# Side-chain replacements in a nanobody against a YbaK-domain protein

The starting design was a 117-residue nanobody (VHH), modelled against a mostly helical patch on the YbaK/aminoacyl-tRNA synthetase-associated domain-containing protein of Intestinibaculum porci. All structures and binding effects described here were predicted from computer models, not measured.

Target sequence: MTKEEVLQTLETLGITYTKVDHEAIETMDGLDKVEKQLNHRVAKNLFLTNRQKTRFYLLLTVGDKKFKTKELSHQINSARLSFGSGEDMERLLGCHPGSASILGLLNDQEGKVQLLIDEDLLQDDYICAHPCFNTSTLKMKKDDVITIFLPYVKHDYIAVKLIGE

Starting nanobody: QVQLQESGGGLVQPGGSLRLSCAASGSISGMFQLGWYRQAPGKQRELVAAIYLLGTTKYADSVKGRFTISRDNAKNTVYLQMNSLKPEDTAVYYCTALEPRAPNPYWGQGTQVTVSS

Structure prediction before any mutation:
Amino acid sequence: MTKEEVLQTLETLGITYTKVDHEAIETMDGLDKVEKQLNHRVAKNLFLTNRQKTRFYLLLTVGDKKFKTKELSHQINSARLSFGSGEDMERLLGCHPGSASILGLLNDQEGKVQLLIDEDLLQDDYICAHPCFNTSTLKMKKDDVITIFLPYVKHDYIAVKLIGE
Amino acid sequence: QVQLQESGGGLVQPGGSLRLSCAASGSISGMFQLGWYRQAPGKQRELVAAIYLLGTTKYADSVKGRFTISRDNAKNTVYLQMNSLKPEDTAVYYCTALEPRAPNPYWGQGTQVTVSS
């Protein structure tokens, strides 16, 4: 799946976006620059799995929370969660390493990845995420993502309340 | 495969109205998105209006408040009601239907709308 294919799909769906192209973000200064250009926070996308690798999850959360897998496992009534491998992420989400994204659900035709969204992000008017490549960031209306994109890819989400400590 | 055929285009004066119809050869009730695109000479196609499976509608900013998309699933027909037409609305209008998860919609052949004195 190419960046151009992701963008074309959004356009076909009628989902408008603002795009910022940049070098791969390796520092907090790089992230801060992109967030200033978009005038919005960029969601942290975390690819997770259970021990048996029979369930996979994509968590969208705010970037400044310390993520604790135990907090999440309890909320979704799951066995202990850990970060998924880069190989599994590329296979299931079609995303390059370091670029996990809600837009990768385009690649999950079998519905193997359960989406989890931090309640704090659901309060935002926009969601900012990579188009599965870490050299661009898109700003999209949250309602377009929830009410158009997610039904298109036939994924539901579970809202989670994360404290981050 | 679904075939789409537009009708109702024509010449209209500024401020006038037209209603476009799009007849589908098969059921439209399961389509994820039904839409209308337009293409003016020398310009790229643009999505003008869309209606989604769950009932949400979206419109291009240039037509909000003037155009209304609707559907009649029993007749397998999509409509575009165009009011307060402007010369800038002159274009070929295309009907589209997008199946869930499909990468590309089905396209109609287009109908010409000309807004001129």
């Amino acid at each position: 799946m190419t960046k151009e294919e992701v963008l074309q799909t959004l356009e076909t769906l009628g989902i408008t976006y603002t795009k910022v192209d940049h070098e791969a973000i390796e520092t907090m200064d790089g992230l801060d620059k992109v967030e200033k250009q978009l005038n919005h926070r960029v969601a942290k996308n975390l690819f997770l799995t259970n021990r048996q690798k029979t369930r996979f999850y994509l968590l969208l959360t705010v970037g400044d929370k310390k993520f604790k897998t135990k907090e999440l496992s309890h909320q979704i009534n799951s066995a202990r969660l850990s970060f998924g491998s880069g190989e599994d992420m590329e296979r299931l989400l079609g995303c390059h390493p370091g670029s996990a994204s809600i837009l990768g659900l385009l690649n999950d035709q079998e519905g193997k990845v359960q989406l989890l969204i931090d309640e704090d992000l659901l309060q935002d008017d926009y969601i900012c995420a990579h188009p599965c490549f870490n050299t661009s960031t898109l700003k999209m209306k949250k309602d377009d993502v929830i009410t158009i994109f997610l039904p298109y890819v036939k994924h539901d989400y579970i809202a989670v309340k994360l404290i981050g400590e | 495969q679904v075939q789409l055929q537009e009708s109702g285009g024509g010449l209209v004066q500024p401020g006038g109205s037209l209603r476009l119809s799009c007849a589908a050869s098969g059921s439209i009730s399961g389509m994820f998105q039904l839409g209308w695109y337009r293409q003016a000479p020398g310009k790229q196609r643009e999505l003008v209006a869309a209606i989604y499976l769950l009932g949400t509608t979206k419109y291009a900013d240039s037509v909000k408040g003037r155009f209304t998309i609707s559907r009649d699933n029993a007749k397998n027909t999509v409509y575009l009601q165009m009011n307060s037409l402007k010369p800038e609305d002159t274009a070929v209008y295309y009907c589209t239907a997008l199946e869930p998860r499909a990468p590309n919609p089905y396209w109609g052949q287009g109908t010409q709308v000309t807004v001129s004195s």

Residues are numbered sequentially along each chain, without an antibody numbering scheme. In CDR1, F32 lay against target L13, I148, P151 and Y152, while Q33 hydrogen-bonded to the backbone of target T12 and L13. In CDR2, Y52 bonded to the target's L13 backbone and rested on L13 and I148, L54 met target P151, and K58 formed a salt bridge with target D144. In CDR3, L98 touched target T12 and Y152, R101 bonded to the backbone of target D108 and V153, and the backbone of A102 bonded to target Y152.

Each candidate was made from the current lead, the best design up to that point, and compared with it. All replacements were in the nanobody.

## L54→I/R101→K

This pair was expected to leave the complex about as strong as before. In CDR2, the branched isoleucine leaned on target T147 in place of P151. In CDR3, lysine kept arginine's contact with target K154, lost its packing on Q109 and V153, and exchanged the backbone bonds to D108 and V153 for one to Q109. Both replacements conserved the chemistry of their positions, which may explain the tolerance. The starting design remained the lead.

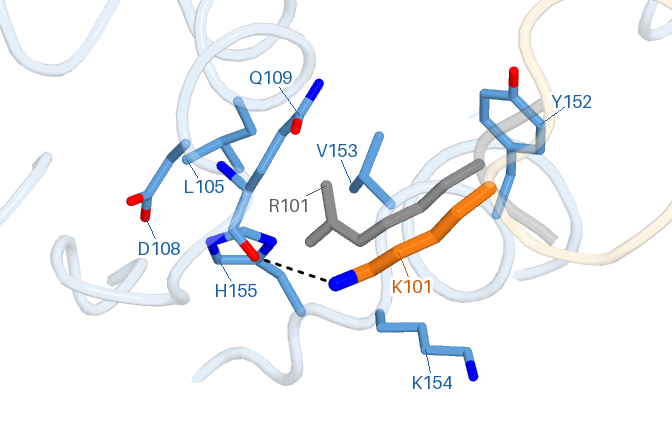
R101→K is shown near target D108, Q109, V153 and K154, with the old side chain gray, the new one orange and target residues blue. In every panel, a dashed line is a polar contact in that particular model; the description keeps to bonds found in a majority of the models.

## A102→P

Binding-wise, the A102→P variant was predicted to be essentially unchanged. Proline has no backbone NH to donate, and this CDR3 position lost its hydrogen bond to target Y152. Neighbouring R101 gained contact with that tyrosine and bonded to the backbone of target L106 instead of V153. Q33 lost its bond to target T12, and Y52 its packing on target L13. The gains may have offset the losses, and the proline was not retained.

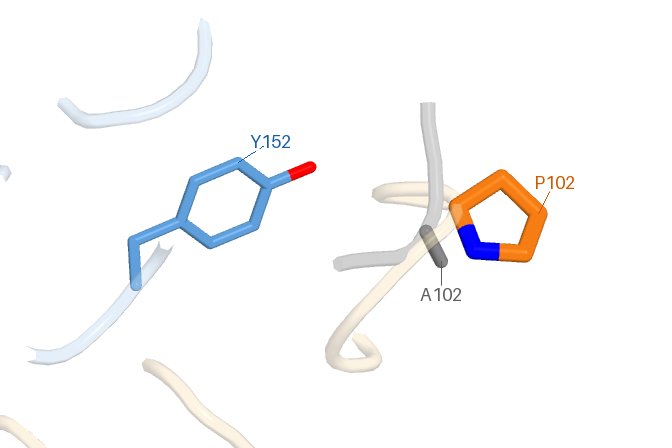
A102→P is shown beside target Y152.

## Q33→M

In comparison with the current lead, the binder carrying Q33→M showed a predicted gain in affinity. Glutamine had bonded to the backbone of target T12 and L13, whereas methionine packed against L13. Framework residues also joined in, with Y37 bonding to the backbone of target E11 and T12, and L47 settling on target G14. R101 lost its contacts with target Q109 and V153. A flexible, nonpolar side chain plausibly suited the leucine, though the shifts elsewhere may have contributed. This candidate became the lead.

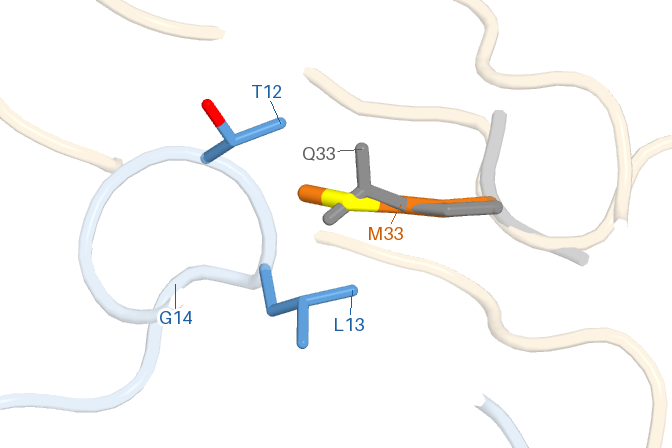
Q33→M is shown with target T12, L13 and G14.

## Y52→P/R101→G

This variant was judged likely to bind far less avidly than the current lead, and it could not be placed reliably on the target. Proline removed the CDR2 tyrosine that had engaged target L13 and I148. Glycine removed an arginine that had rested on target K154, uncomfortably close to its positive charge. Any relief of that repulsion was apparently outweighed, but the damage could not be assigned to either replacement. Both were discarded.

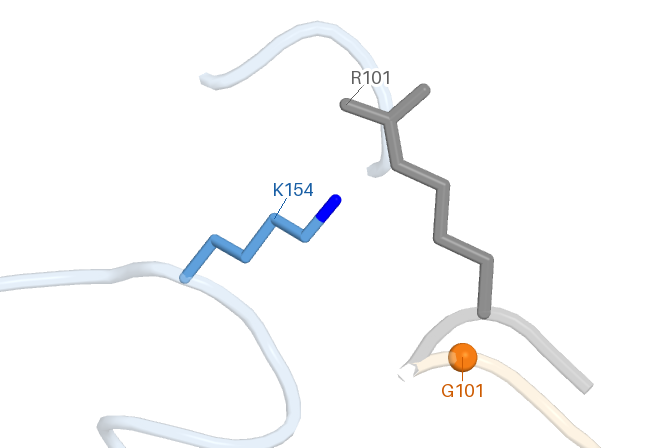
R101→G is shown near target K154.

## E99→K

In the computational screen, E99→K was predicted to leave binding about the same. Neither glutamate nor lysine made a lasting contact with the target from this CDR3 position, which probably explains why a full charge reversal mattered so little. The lead was unchanged.

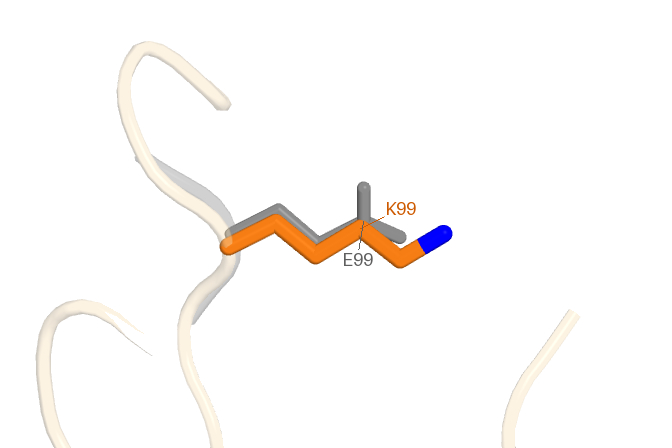
E99→K is shown with no target residue close enough to be drawn.

## F32→L/P105→Y

The predicted affinity of this variant came out far behind that of the current lead. F32 had spanned target L13, I148, P151 and Y152, and the nanobody's P105, in CDR3, had rested on target T12. No dependable binding geometry emerged after the change. Leucine may have fitted the hydrophobic patch poorly, or tyrosine may have crowded the helix and altered the loop. Neither was carried forward.

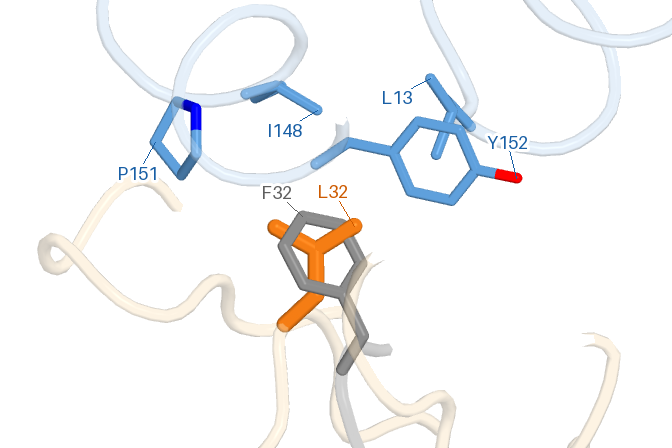
F32→L is shown among target L13, I148, P151 and Y152.

## Y52→W/L98→D

This combination was expected to weaken the complex greatly. Tryptophan enlarged the ring that had met target L13 and I148, while aspartate put a charge where L98 had packed on target Y152. Burying a carboxylate without a partner is generally costly, but the model gave no trustworthy arrangement in which to examine either effect. The pair was dropped.

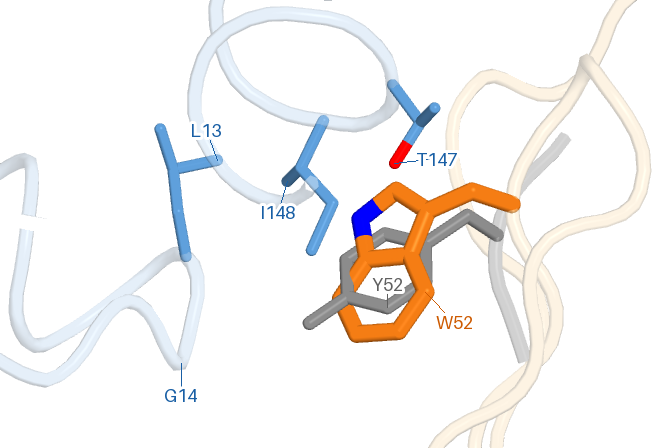
Y52→W is shown with target L13, G14, T147 and I148.

## Y52→V

Predicted binding of the Y52→V variant was severely impaired. Valine still touched target I148 but lost both the packing on L13 and the hydrogen bond to its backbone. The nanobody's L98 also came away from target Y152. This single replacement suggested that a small hydrophobic group could not stand in for tyrosine's particular shape and reach. Y52 was kept.

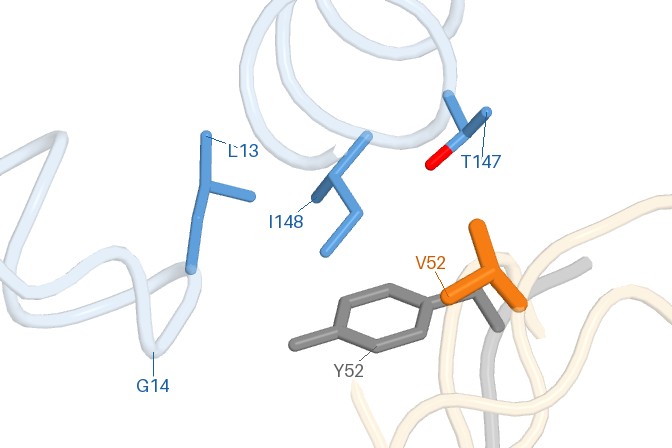
Y52→V is shown near target L13, G14, T147 and I148.

## Y52→N/T56→Q

Relative to the current lead, this binder showed a large predicted loss of affinity, and its position on the target was uncertain. Asparagine can form hydrogen bonds, but it lacks the length and ring surface with which Y52 had bridged target L13 and I148. T56, also in CDR2, had only grazed target T147. Losing the tyrosine seemed the likelier cause, although the glutamine was not tested separately. The lead stood.

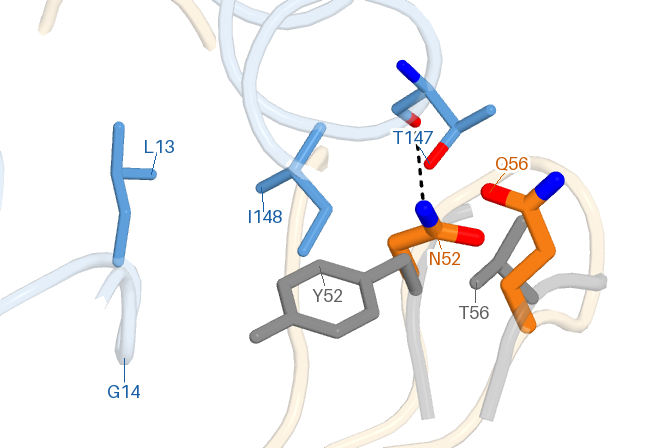
Y52→N/T56→Q is shown with target L13, G14, T147 and I148.

## K58→V

The K58→V variant was predicted to bind much less avidly than the current lead. In the lead, lysine both paired with target D144 and bonded to the backbone of target G14. Short, uncharged valine did neither and merely brushed target I148, while F32 lost its own contact with I148. The long, positive side chain therefore appeared to anchor this edge of CDR2, and it was preserved.

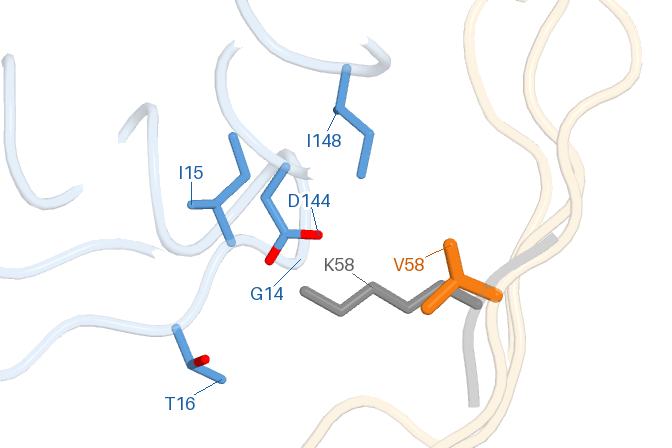
K58→V is shown near target G14, D144 and I148.

## T56→L

The calculations predicted little change in binding for T56→L. Leucine packed on target I148, where threonine had made only a glancing contact with T147, but nearby L54 lost target P151. One hydrophobic contact seemed to have been traded for another, and the replacement was not adopted.

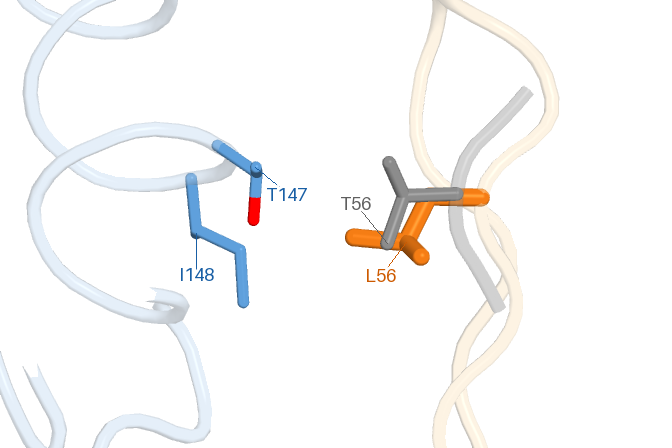
T56→L is shown beside target T147 and I148.

## F32→V/E99→K

Set against the current lead, this variant came out far ahead in predicted affinity. Valine kept phenylalanine's contacts with target P151 and Y152 but gave up L13 and I148. K99 lightly touched target Y152. The nanobody's L54, P100 and R101 gained packing on target T147, K154 and Q109, respectively, while the framework contacts of Y37 and L47 disappeared.

The compact valine may have let the loops settle differently around the target helix. E99→K alone had been neutral, which pointed toward V32, but valine was not tested alone and the two may have cooperated. Nor was smaller necessarily better, since leucine at 32 had fared poorly alongside P105→Y. Both replacements entered the new lead.

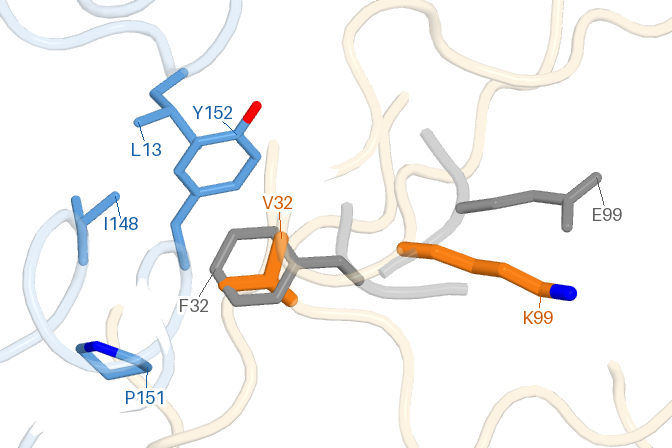
F32→V/E99→K is shown with target L13, I148, P151 and Y152.

## M33→R

M33→R was expected to leave the strength of the complex much as it was. Arginine's aliphatic stem could do methionine's job, and it maintained the packing on target L13 while adding a bond to the L13 backbone. The cost of partly burying a charge may have cancelled that addition. Methionine stayed.

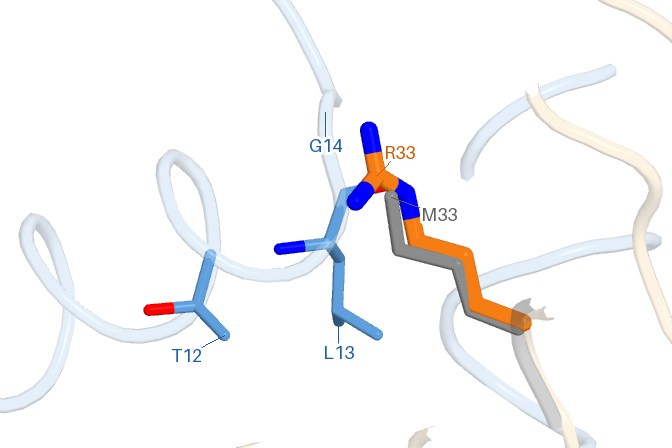
M33→R is shown with target T12, L13 and G14.

## A102→G

In modelled binding, the A102→G variant was about unchanged. The hydrogen bond to target Y152 came from the nanobody's backbone and survived removal of the methyl group. Together with the proline result, this suggested that the position made few demands. Alanine was retained.

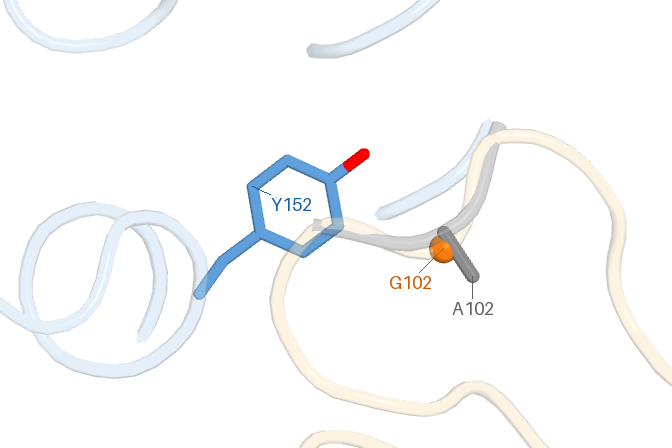
A102→G is shown next to target Y152.

## Y52→W

Compared with the current lead, the binder carrying Y52→W alone showed a large computed loss of affinity. Tryptophan nevertheless reproduced tyrosine's bond to the target L13 backbone and its packing on I148. Only the contact between M33 and target L13 was lost, so the contacts did not fully explain the drop. Since smaller residues had also done badly, the site may require a close match to tyrosine's shape. The lead was kept.

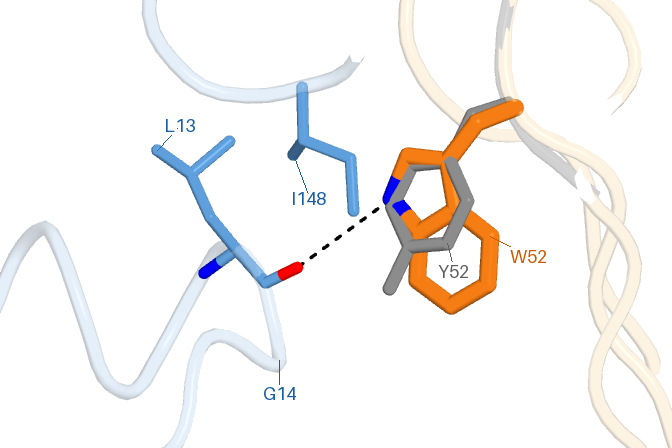
Y52→W is shown near target L13, G14 and I148.

## The final design and what the target favors

The best design overall carried F32→V/Q33→M/E99→K. It was predicted to bind far better than the starting nanobody, and its interface was modelled with confidence.

Final nanobody: QVQLQESGGGLVQPGGSLRLSCAASGSISGMVMLGWYRQAPGKQRELVAAIYLLGTTKYADSVKGRFTISRDNAKNTVYLQMNSLKPEDTAVYYCTALKPRAPNPYWGQGTQVTVSS

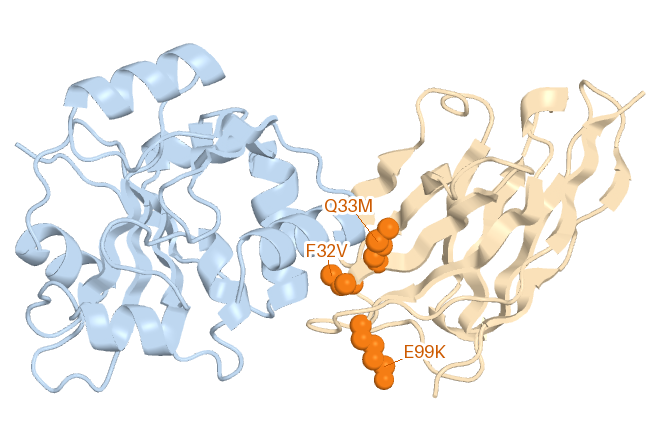
The final complex is shown with the target pale blue, the binder pale orange and the side chains that differ from the start as orange spheres.

The predictions favored nonpolar coverage of the target's helical patch, with V32 on target P151 and Y152, M33 on target L13, L54 on target T147 and P151, and L98 on target L13 and Y152. Valine's advantage was seen only together with K99, and arginine served about as well as methionine at 33. In CDR3, R101 bonded to the backbone of target L105, L106, D108 and V153, though lysine had been tolerated there alongside I54 in the starting design. P100 and P105 added packing on target K154 and T12, while positions 56, 99 and 102 accepted the single replacements tried.

The clearest preferences were for tyrosine at 52, reaching the target's L13 backbone and I148, and a long, positive side chain at 58, reaching target D144 and G14. The predictions argued against shrinking or enlarging Y52 and against exchanging K58 for a short, nonpolar residue. Aspartate at 98, glycine at 101, leucine at 32, tyrosine at 105 and glutamine at 56 warranted more tentative caution, since each appeared only within a poorly performing pair.